Biochemist: A tryptophan in a loop of this DUF1905 domain-containing protein, from Alphaproteobacteria, sits between our antibody's heavy chain (HC) and light chain (LC).

The target is: MSYSFTGRLWRWQGEAPASWIFVTLPGDIAFEIKCQVADRRAWGSVAVEARIGATAWHTSLFPEKAAGSYLLPIKASVRKTENLGDGDEATIELTVKG

The starting Fv is: VH: QVQLQESGPGLVKPSETLSLTCTVSGGSDDEDVSILGWIRQPPGKGLEWIGSIYFPFTPYYNPSLKSRVTISVDTSKNQFSLKMNSMTAADTAVYYCARADDEFDDDDDDDDYQYKIYWGQGTLVTVSS VL: QSALTQPPSVSGAPGQRVAISCTGSSAGFLAGNGVHWYQQLPRTAPKLLIYGSNKRSSGVPDRFSGSQSGTSASLVITGLQPEDEADYFCQSLDNSEMHLVFGTGTKVTVL

This is the structural model for those sequences.
Amino acid sequence: MSYSFTGRLWRWQGEAPASWIFVTLPGDIAFEIKCQVADRRAWGSVAVEARIGATAWHTSLFPEKAAGSYLLPIKASVRKTENLGDGDEATIELTVKG
Amino acid sequence: QVQLQESGPGLVKPSETLSLTCTVSGGSDDEDVSILGWIRQPPGKGLEWIGSIYFPFTPYYNPSLKSRVTISVDTSKNQFSLKMNSMTAADTAVYYCARADDEFDDDDDDDDYQYKIYWGQGTLVTVSS
Amino acid sequence: QSALTQPPSVSGAPGQRVAISCTGSSAGFLAGNGVHWYQQLPRTAPKLLIYGSNKRSSGVPDRFSGSQSGTSASLVITGLQPEDEADYFCQSLDNSEMHLVFGTGTKVTVL
């Protein structure tokens, strides 16, 4: 099952040794994904293939309890290839795995 | 191959603080996100989840232990730690660290999704005078 | 903390089929969370057998299978072998989807 949306990249402001950049999934897409994978989760993450432009990579979605959504980490290598940074918008395609 | 190894004291006095460290080797690069956890097992009993962390996020803890548990990560050393205050005899257990990864066969079609959980060998912590 | 209920023990002769149930309390399996199954040999760490309720981990023989229906899950071992004598635990998430919950454990004895 594949999903497409536009999201804004944002930088993790918490304590971490490296700069982490995420996109928060729109609530309706997050709800659809949660329903699709409900019977498969036992540690909480969701395996996905993500794509921005021509660049695809494998990663996981992580629950964001406060917003009832998921966070998608955007790897530094992907951001470099696609010339993206904190505050930029990107069109993201997700394929749920597993 | 990812491997996890617990280290720390095997004996702790009542009321003192337990500090355990889990060293992860053979691992992923620093862009990979995984779920790290601590689980314990009293001798002859079942498994009890202590807490997990989706690095770099705030950790989540078992509500019954939350007031006295801290989990932290040191990526420069490929380590994550458990600190548990106010130990009592009821805390005597084998303590395991664990890591959960979503693994993919990196071929063109992505048809071989794999899920891996790596466990440390466990370390017995005895709380005794 | 909520627990997932398992029978304390099951037994079977070599070649037989045994089944282990895993049943959620009011806090477990709500919202249809998945189930992992672990095998734990004496004095060793648990080993993942089944993830996502019915998928075998790498290297696990196909005589192990898992299923889930509603608030209940099952691990089935067909063609029971002496090396299958171990403790087996189910594990899922609670309703917060952030807290892991383990089953009470089942000892499998091979007669």

How should I read the results?

Structural biologist: Every structure and outcome is computed, with predicted complexes judged at their interface, and nothing is measured. Numbering runs sequentially along each chain, so that tryptophan is W43. Residues without HC or LC are the target's.

Biochemist: What about HC V33T, HC F55Y and LC S92A?

Structural biologist: HC V33 lies against W20, F62 and P73, HC F55 against P17 and W20, and LC S92 grazes A42. Predicted affinity falls sharply, with no reliable pose. Added hydroxyls may suit this nonpolar patch poorly, but the substitutions can't be separated.

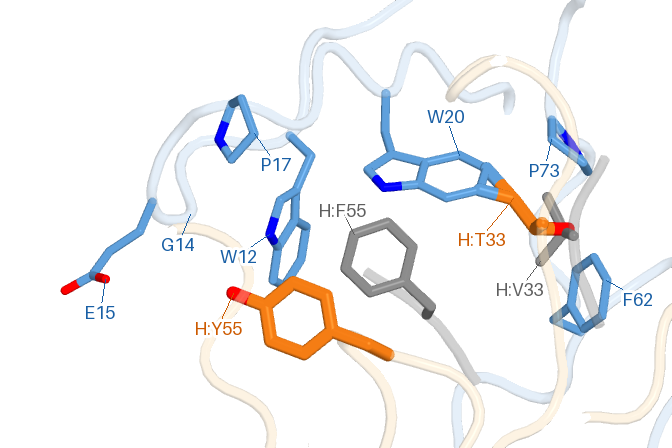
HC F55Y and HC V33T near W20, F62 and P73, with old side chains gray, new ones orange and target residues blue. Only one of the repeated predictions is pictured each time, with dashes for its possible hydrogen bonds; some don't hold up in repeat predictions, and the text doesn't count them.

Biochemist: And HC E31D with LC E97T?

Structural biologist: HC E31, in CDR-H1, touches K75 and hydrogen-bonds to the A76 backbone; LC E97, in CDR-L3, forms salt bridges with K34 and R41. The modelled interaction gets weaker. HC D31 keeps the hydrogen bond, but LC T97 has no steady contact, so lost charge pairing may matter.

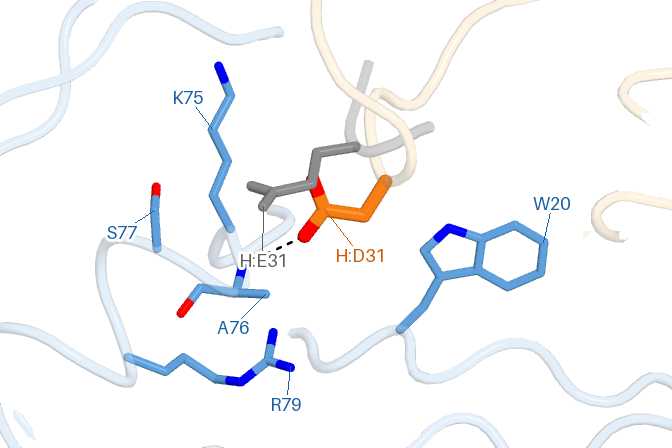
HC E31D near K75, A76 and R79.

Biochemist: LC G52A with LC E97L?

Structural biologist: LC G52, in CDR-L2, brushes D39 and R40, while LC E97 has those salt bridges. Predicted affinity falls steeply. The alanine meets R40 and the leucine meets K34, but nonpolar contact probably can't replace the charge.

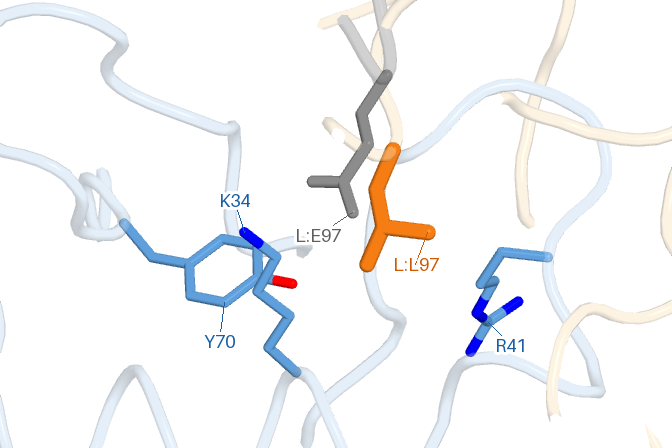
LC E97L near K34 and R41.

Biochemist: Suppose the charge stays, with LC E97D alongside HC F104S?

Structural biologist: Besides shortening that acid, this removes a CDR-H3 ring resting on A47, H58 and K97. The modelled interaction gets much weaker, and the pose is uncertain. Lost reach or lost packing could be responsible.

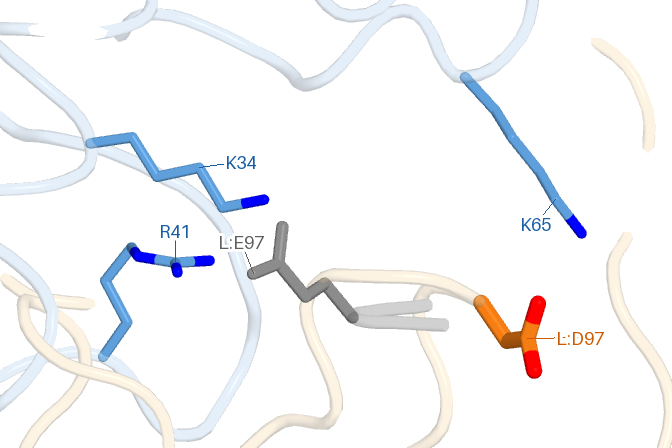
LC E97D, overlaid on the earlier pose, near K34, R41 and K65.

Biochemist: HC Y54E and LC S92W?

Structural biologist: HC Y54, in CDR-H2, hydrogen-bonds to the W43 backbone and leans on F62 and P63; LC S92 skims A42. Predicted affinity falls heavily, with no trustworthy placement. Charge beside nonpolar rings, or crowding by tryptophan, could explain it.

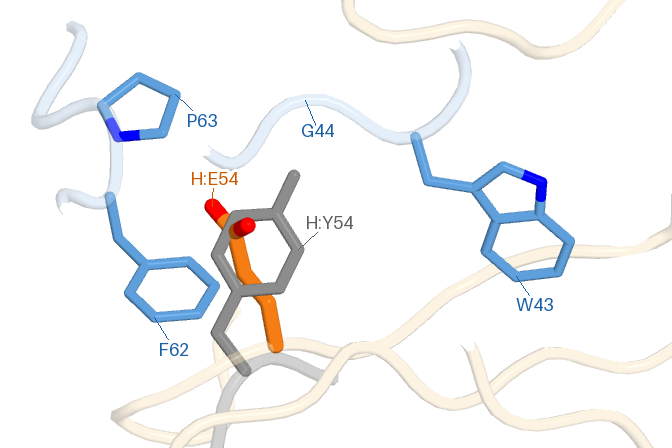
HC Y54E near W43, F62 and P63.

Biochemist: What of HC D30P, LC N54D and LC E97T?

Structural biologist: HC D30 grazes W20, LC N54 has no steady partner, and LC E97 pairs with K34 and R41. This mutant's modelled interaction gets weaker. The proline's backbone hydrogen-bonds to W20, but neither new LC residue engages, and HC F104 leaves A47 and K97. The missing salt bridges are again suspect.

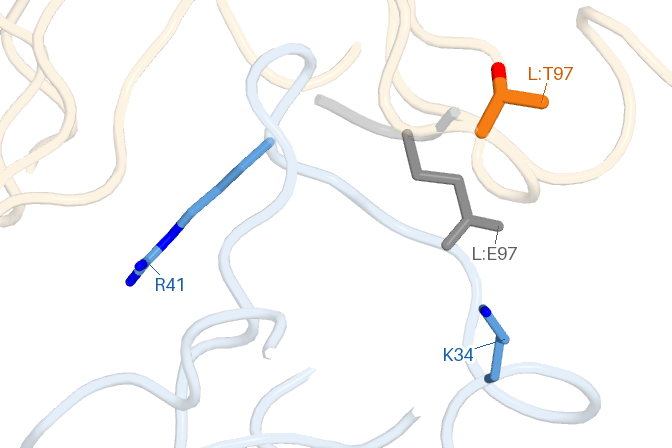
LC E97T beside K34 and R41.

Biochemist: HC D102H, LC N33D and LC E97T?

Structural biologist: HC D102, in CDR-H3, hydrogen-bonds to S45 and S60 beside A47. LC N33 brushes A38, D39 and R41, and LC E97 is as before. Predicted affinity falls a long way, leaving no dependable pose. Histidine may fit poorly between the serines, though the salt bridges go too.

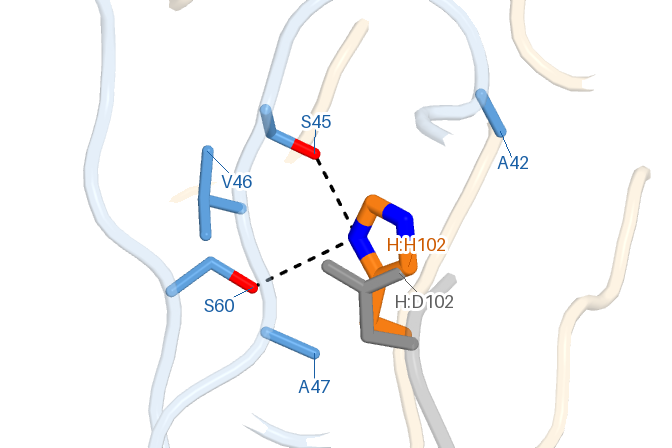
HC D102H near S45, A47 and S60.

Biochemist: And HC D102L with LC G52R?

Structural biologist: These replace the serines' partner and the glycine beside D39 and R40. The modelled interaction gets far weaker, with no convincing pose. Leucine's side chain can't hydrogen-bond, and arginine might repel R40.

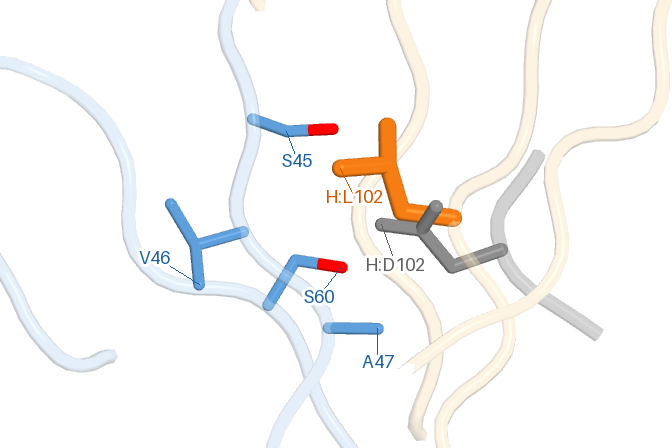
HC D102L, overlaid on the earlier pose, near S45, A47 and S60.

Biochemist: HC E31D with HC Y115N?

Structural biologist: HC E31 contacts K75 and A76, and HC Y115, in CDR-H3, just reaches W43. Predicted affinity rises, so this mutant replaces the starting design as the current lead. HC D31 keeps its A76 bond and adds a salt bridge to R79. HC N115 has no steady contact, but nearby HC D111 and HC Y113 meet K97. Either the new bridge or a resettled loop could help.

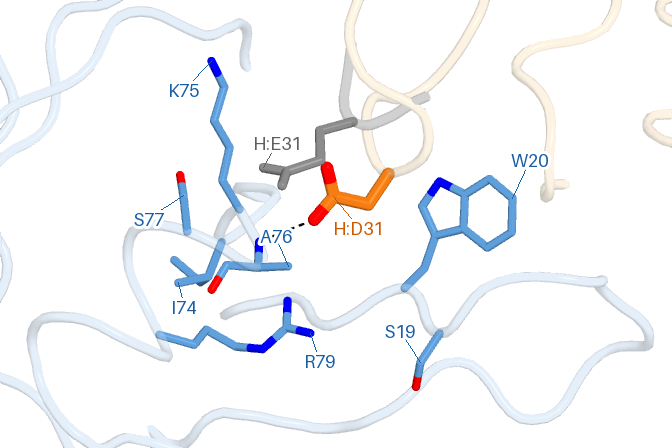
HC E31D near A76 and R79.

Biochemist: From there, HC D30P, HC D31M and LC N33E?

Structural biologist: HC D30 skims W20, HC D31 holds A76 and R79, and LC N33 lightly touches A38, D39 and R41. The modelled interaction gets stronger, and all three carry into the current lead. The proline has no steady contact, the methionine grazes W20 and the glutamate grazes D39, which hardly explains the gain. Elsewhere, HC F104 gains T59 and HC N115 gains R41. The R79 bridge appears dispensable.

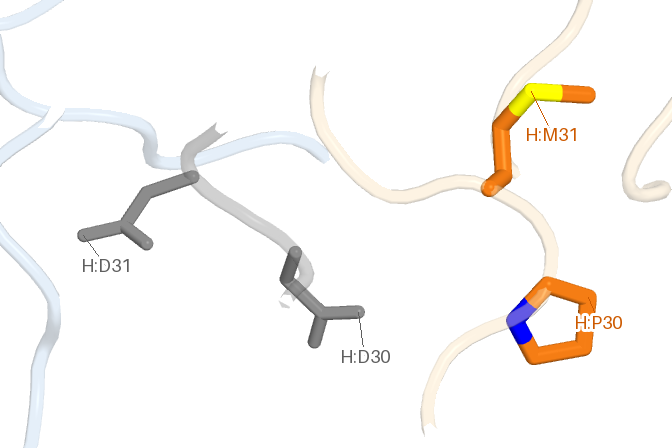
HC D31M and HC D30P, with the old binder overlaid on the new pose and no target residue close enough to draw.

Biochemist: HC D102N and HC D110K?

Structural biologist: HC D102 bonds to the serines, and HC D110 now has a salt bridge to K97. Predicted affinity falls. The asparagine hydrogen-bonds to R41 and, through its backbone, to S60, and touches F62; the lysine finds no steady partner. Losing acids near R41 and K97 plausibly costs attraction.

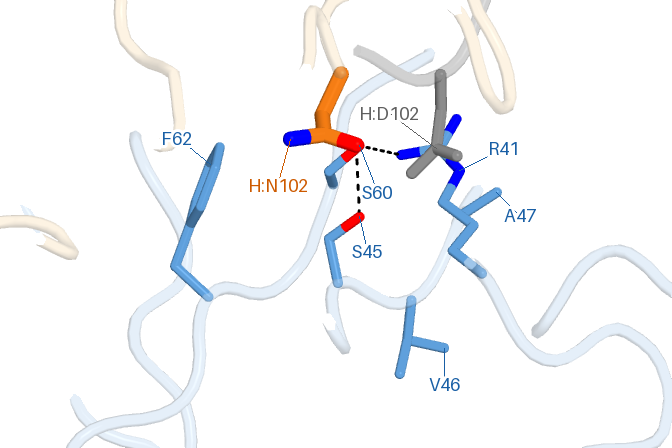
HC D102N near R41, S45, S60 and F62.

Biochemist: HC L36N with LC L93F?

Structural biologist: HC L36 only brushes W43, whereas LC L93 sits against it. Predicted affinity is essentially unchanged, and the current lead stays. The asparagine remains marginal, while the phenylalanine touches W43 and G44, suggesting room for a ring.

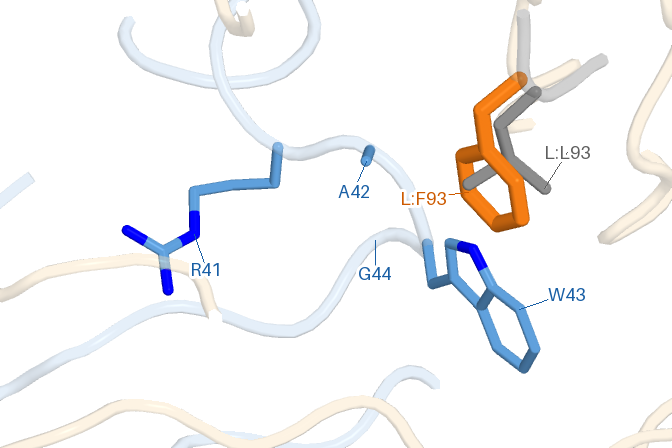
LC L93F near W43 and G44.

Biochemist: HC I117V and LC L100F?

Structural biologist: Both original side chains, from the two CDR3 loops, press on W43. The modelled interaction gets weaker. Both replacements still touch it, so the contacts give no explanation; the pocket may be sensitive to shape.

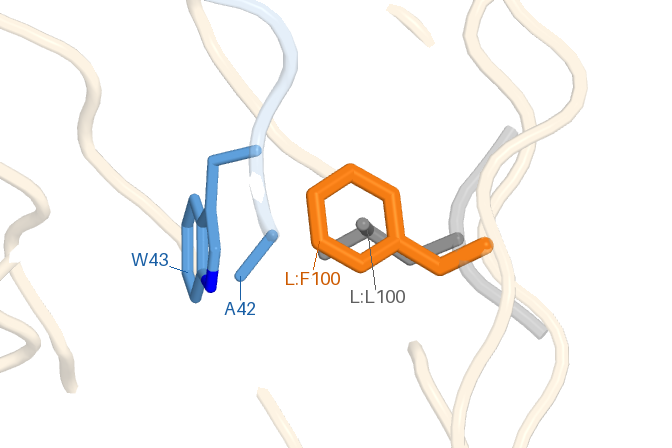
HC and LC meet the target at W43, drawn here with A42 and LC L100F.

Biochemist: HC L36R with LC L100V?

Structural biologist: The HC leucine grazes W43, and the LC leucine nestles against it. Here predicted affinity falls. Their replacements do likewise, but HC V33 loses W20. Valine may fill the pocket less well, or arginine may disturb its surroundings.

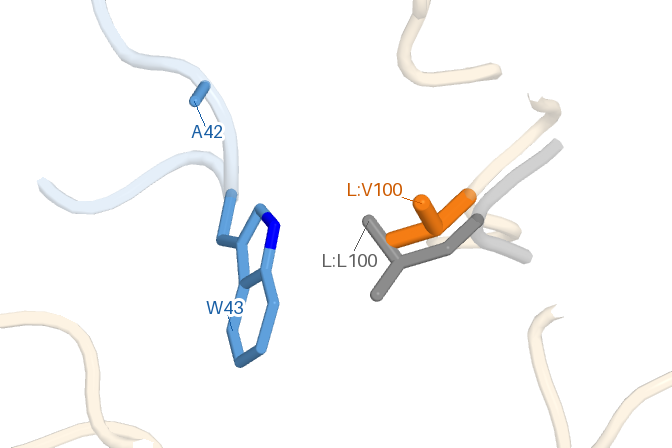
LC L100V near A42 and W43.

Biochemist: HC S28L and HC P56V?

Structural biologist: HC S28 has no steady contact; HC P56, in CDR-H2, rests on W12. The modelled interaction gets considerably weaker. The leucine stays unengaged, the valine meets W20 instead, and HC V33 loses W20 and F22. Proline's rigidity may help position these loops.

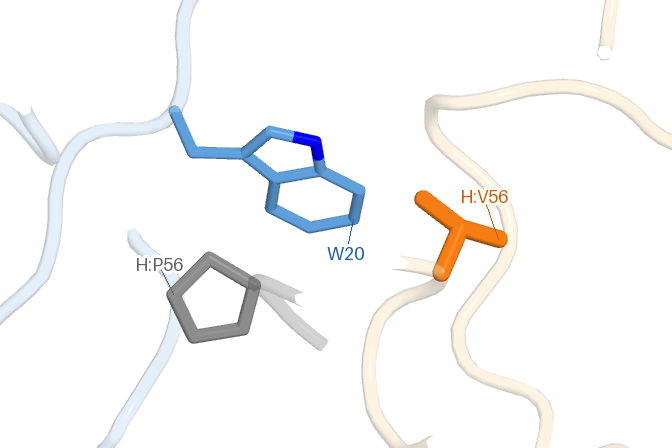
HC P56V near W20, with the old binder overlaid on the new pose.

Biochemist: HC G37S, HC F57S and LC L100I?

Structural biologist: HC G37 skims W43, HC F57 lies on W12, and LC L100 contacts W43. Predicted affinity falls for this mutant. HC S37 and LC I100 touch W43, though LC L93 loses it, and HC S57 hydrogen-bonds to E64 and the P63 backbone. Those bonds may not repay the lost aromatic packing.

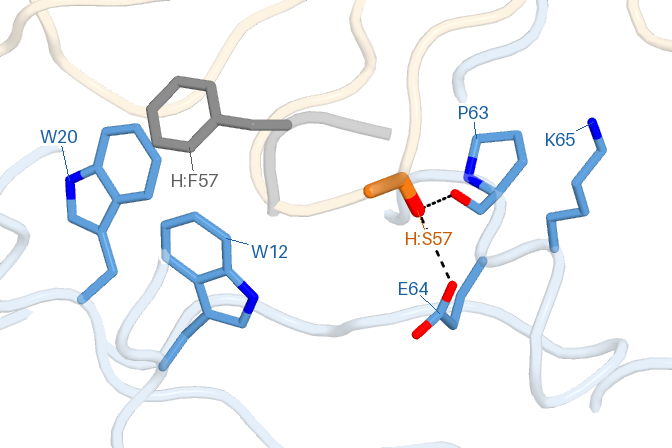
HC F57S near W12, P63 and E64.

Biochemist: HC F55P with LC N95L?

Structural biologist: HC F55 rests on W20, and LC N95 brushes K34 and A38. The modelled interaction gets stronger, making this the current lead. The proline meets F22 and F62, the leucine settles on A38, and HC F57 gains A16 and A18. Better nonpolar fit on either chain could be the reason.

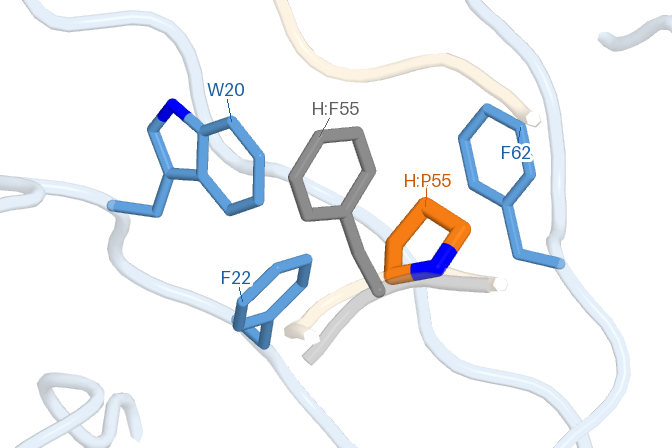
HC F55P near W20, F22 and F62.

Biochemist: Which design comes out best overall?

Structural biologist: That last mutant, with HC D30P, HC E31M, HC F55P, HC Y115N, LC N33E and LC N95L. Its predicted affinity is far above the starting design's, and its interface is confidently modelled.

Its sequence is: VH: QVQLQESGPGLVKPSETLSLTCTVSGGSDPMDVSILGWIRQPPGKGLEWIGSIYPPFTPYYNPSLKSRVTISVDTSKNQFSLKMNSMTAADTAVYYCARADDEFDDDDDDDDYQNKIYWGQGTLVTVSS VL: QSALTQPPSVSGAPGQRVAISCTGSSAGFLAGEGVHWYQQLPRTAPKLLIYGSNKRSSGVPDRFSGSQSGTSASLVITGLQPEDEADYFCQSLDLSEMHLVFGTGTKVTVL

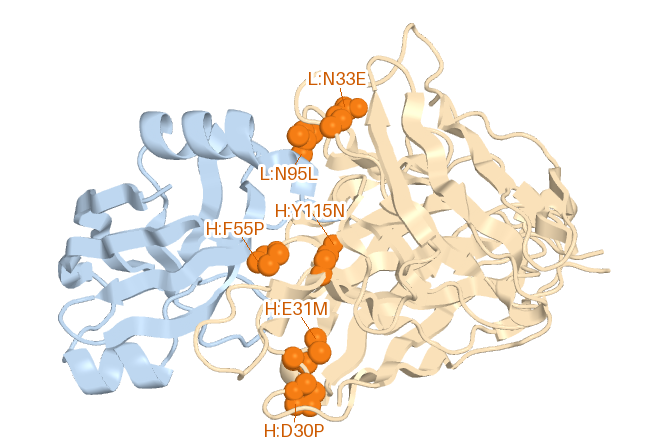
The final complex, with the target pale blue, the binder pale orange and side chains that differ from the start as orange spheres.

Biochemist: So what does this target want?

Structural biologist: The predictions favor enclosing W43 with aliphatic side chains, including HC I35, HC I117, LC L93 and LC L100, with hydrogen bonds from HC Y54 and LC Y38. The aromatic patch of W12, W20, F22 and F62 suits nonpolar HC V33, HC P55, HC P56 and HC F57. HC D102 supplies an acid for R41, S45 and S60, while the rings of HC F104 and HC Y113 cover H58.

They disfavor polar replacements on the aromatic patch, reshaping LC L100, and replacing HC D102 or LC E97, although the glutamate has no steady contact in the final model. Every substitution comes with others, so these preferences remain inferences.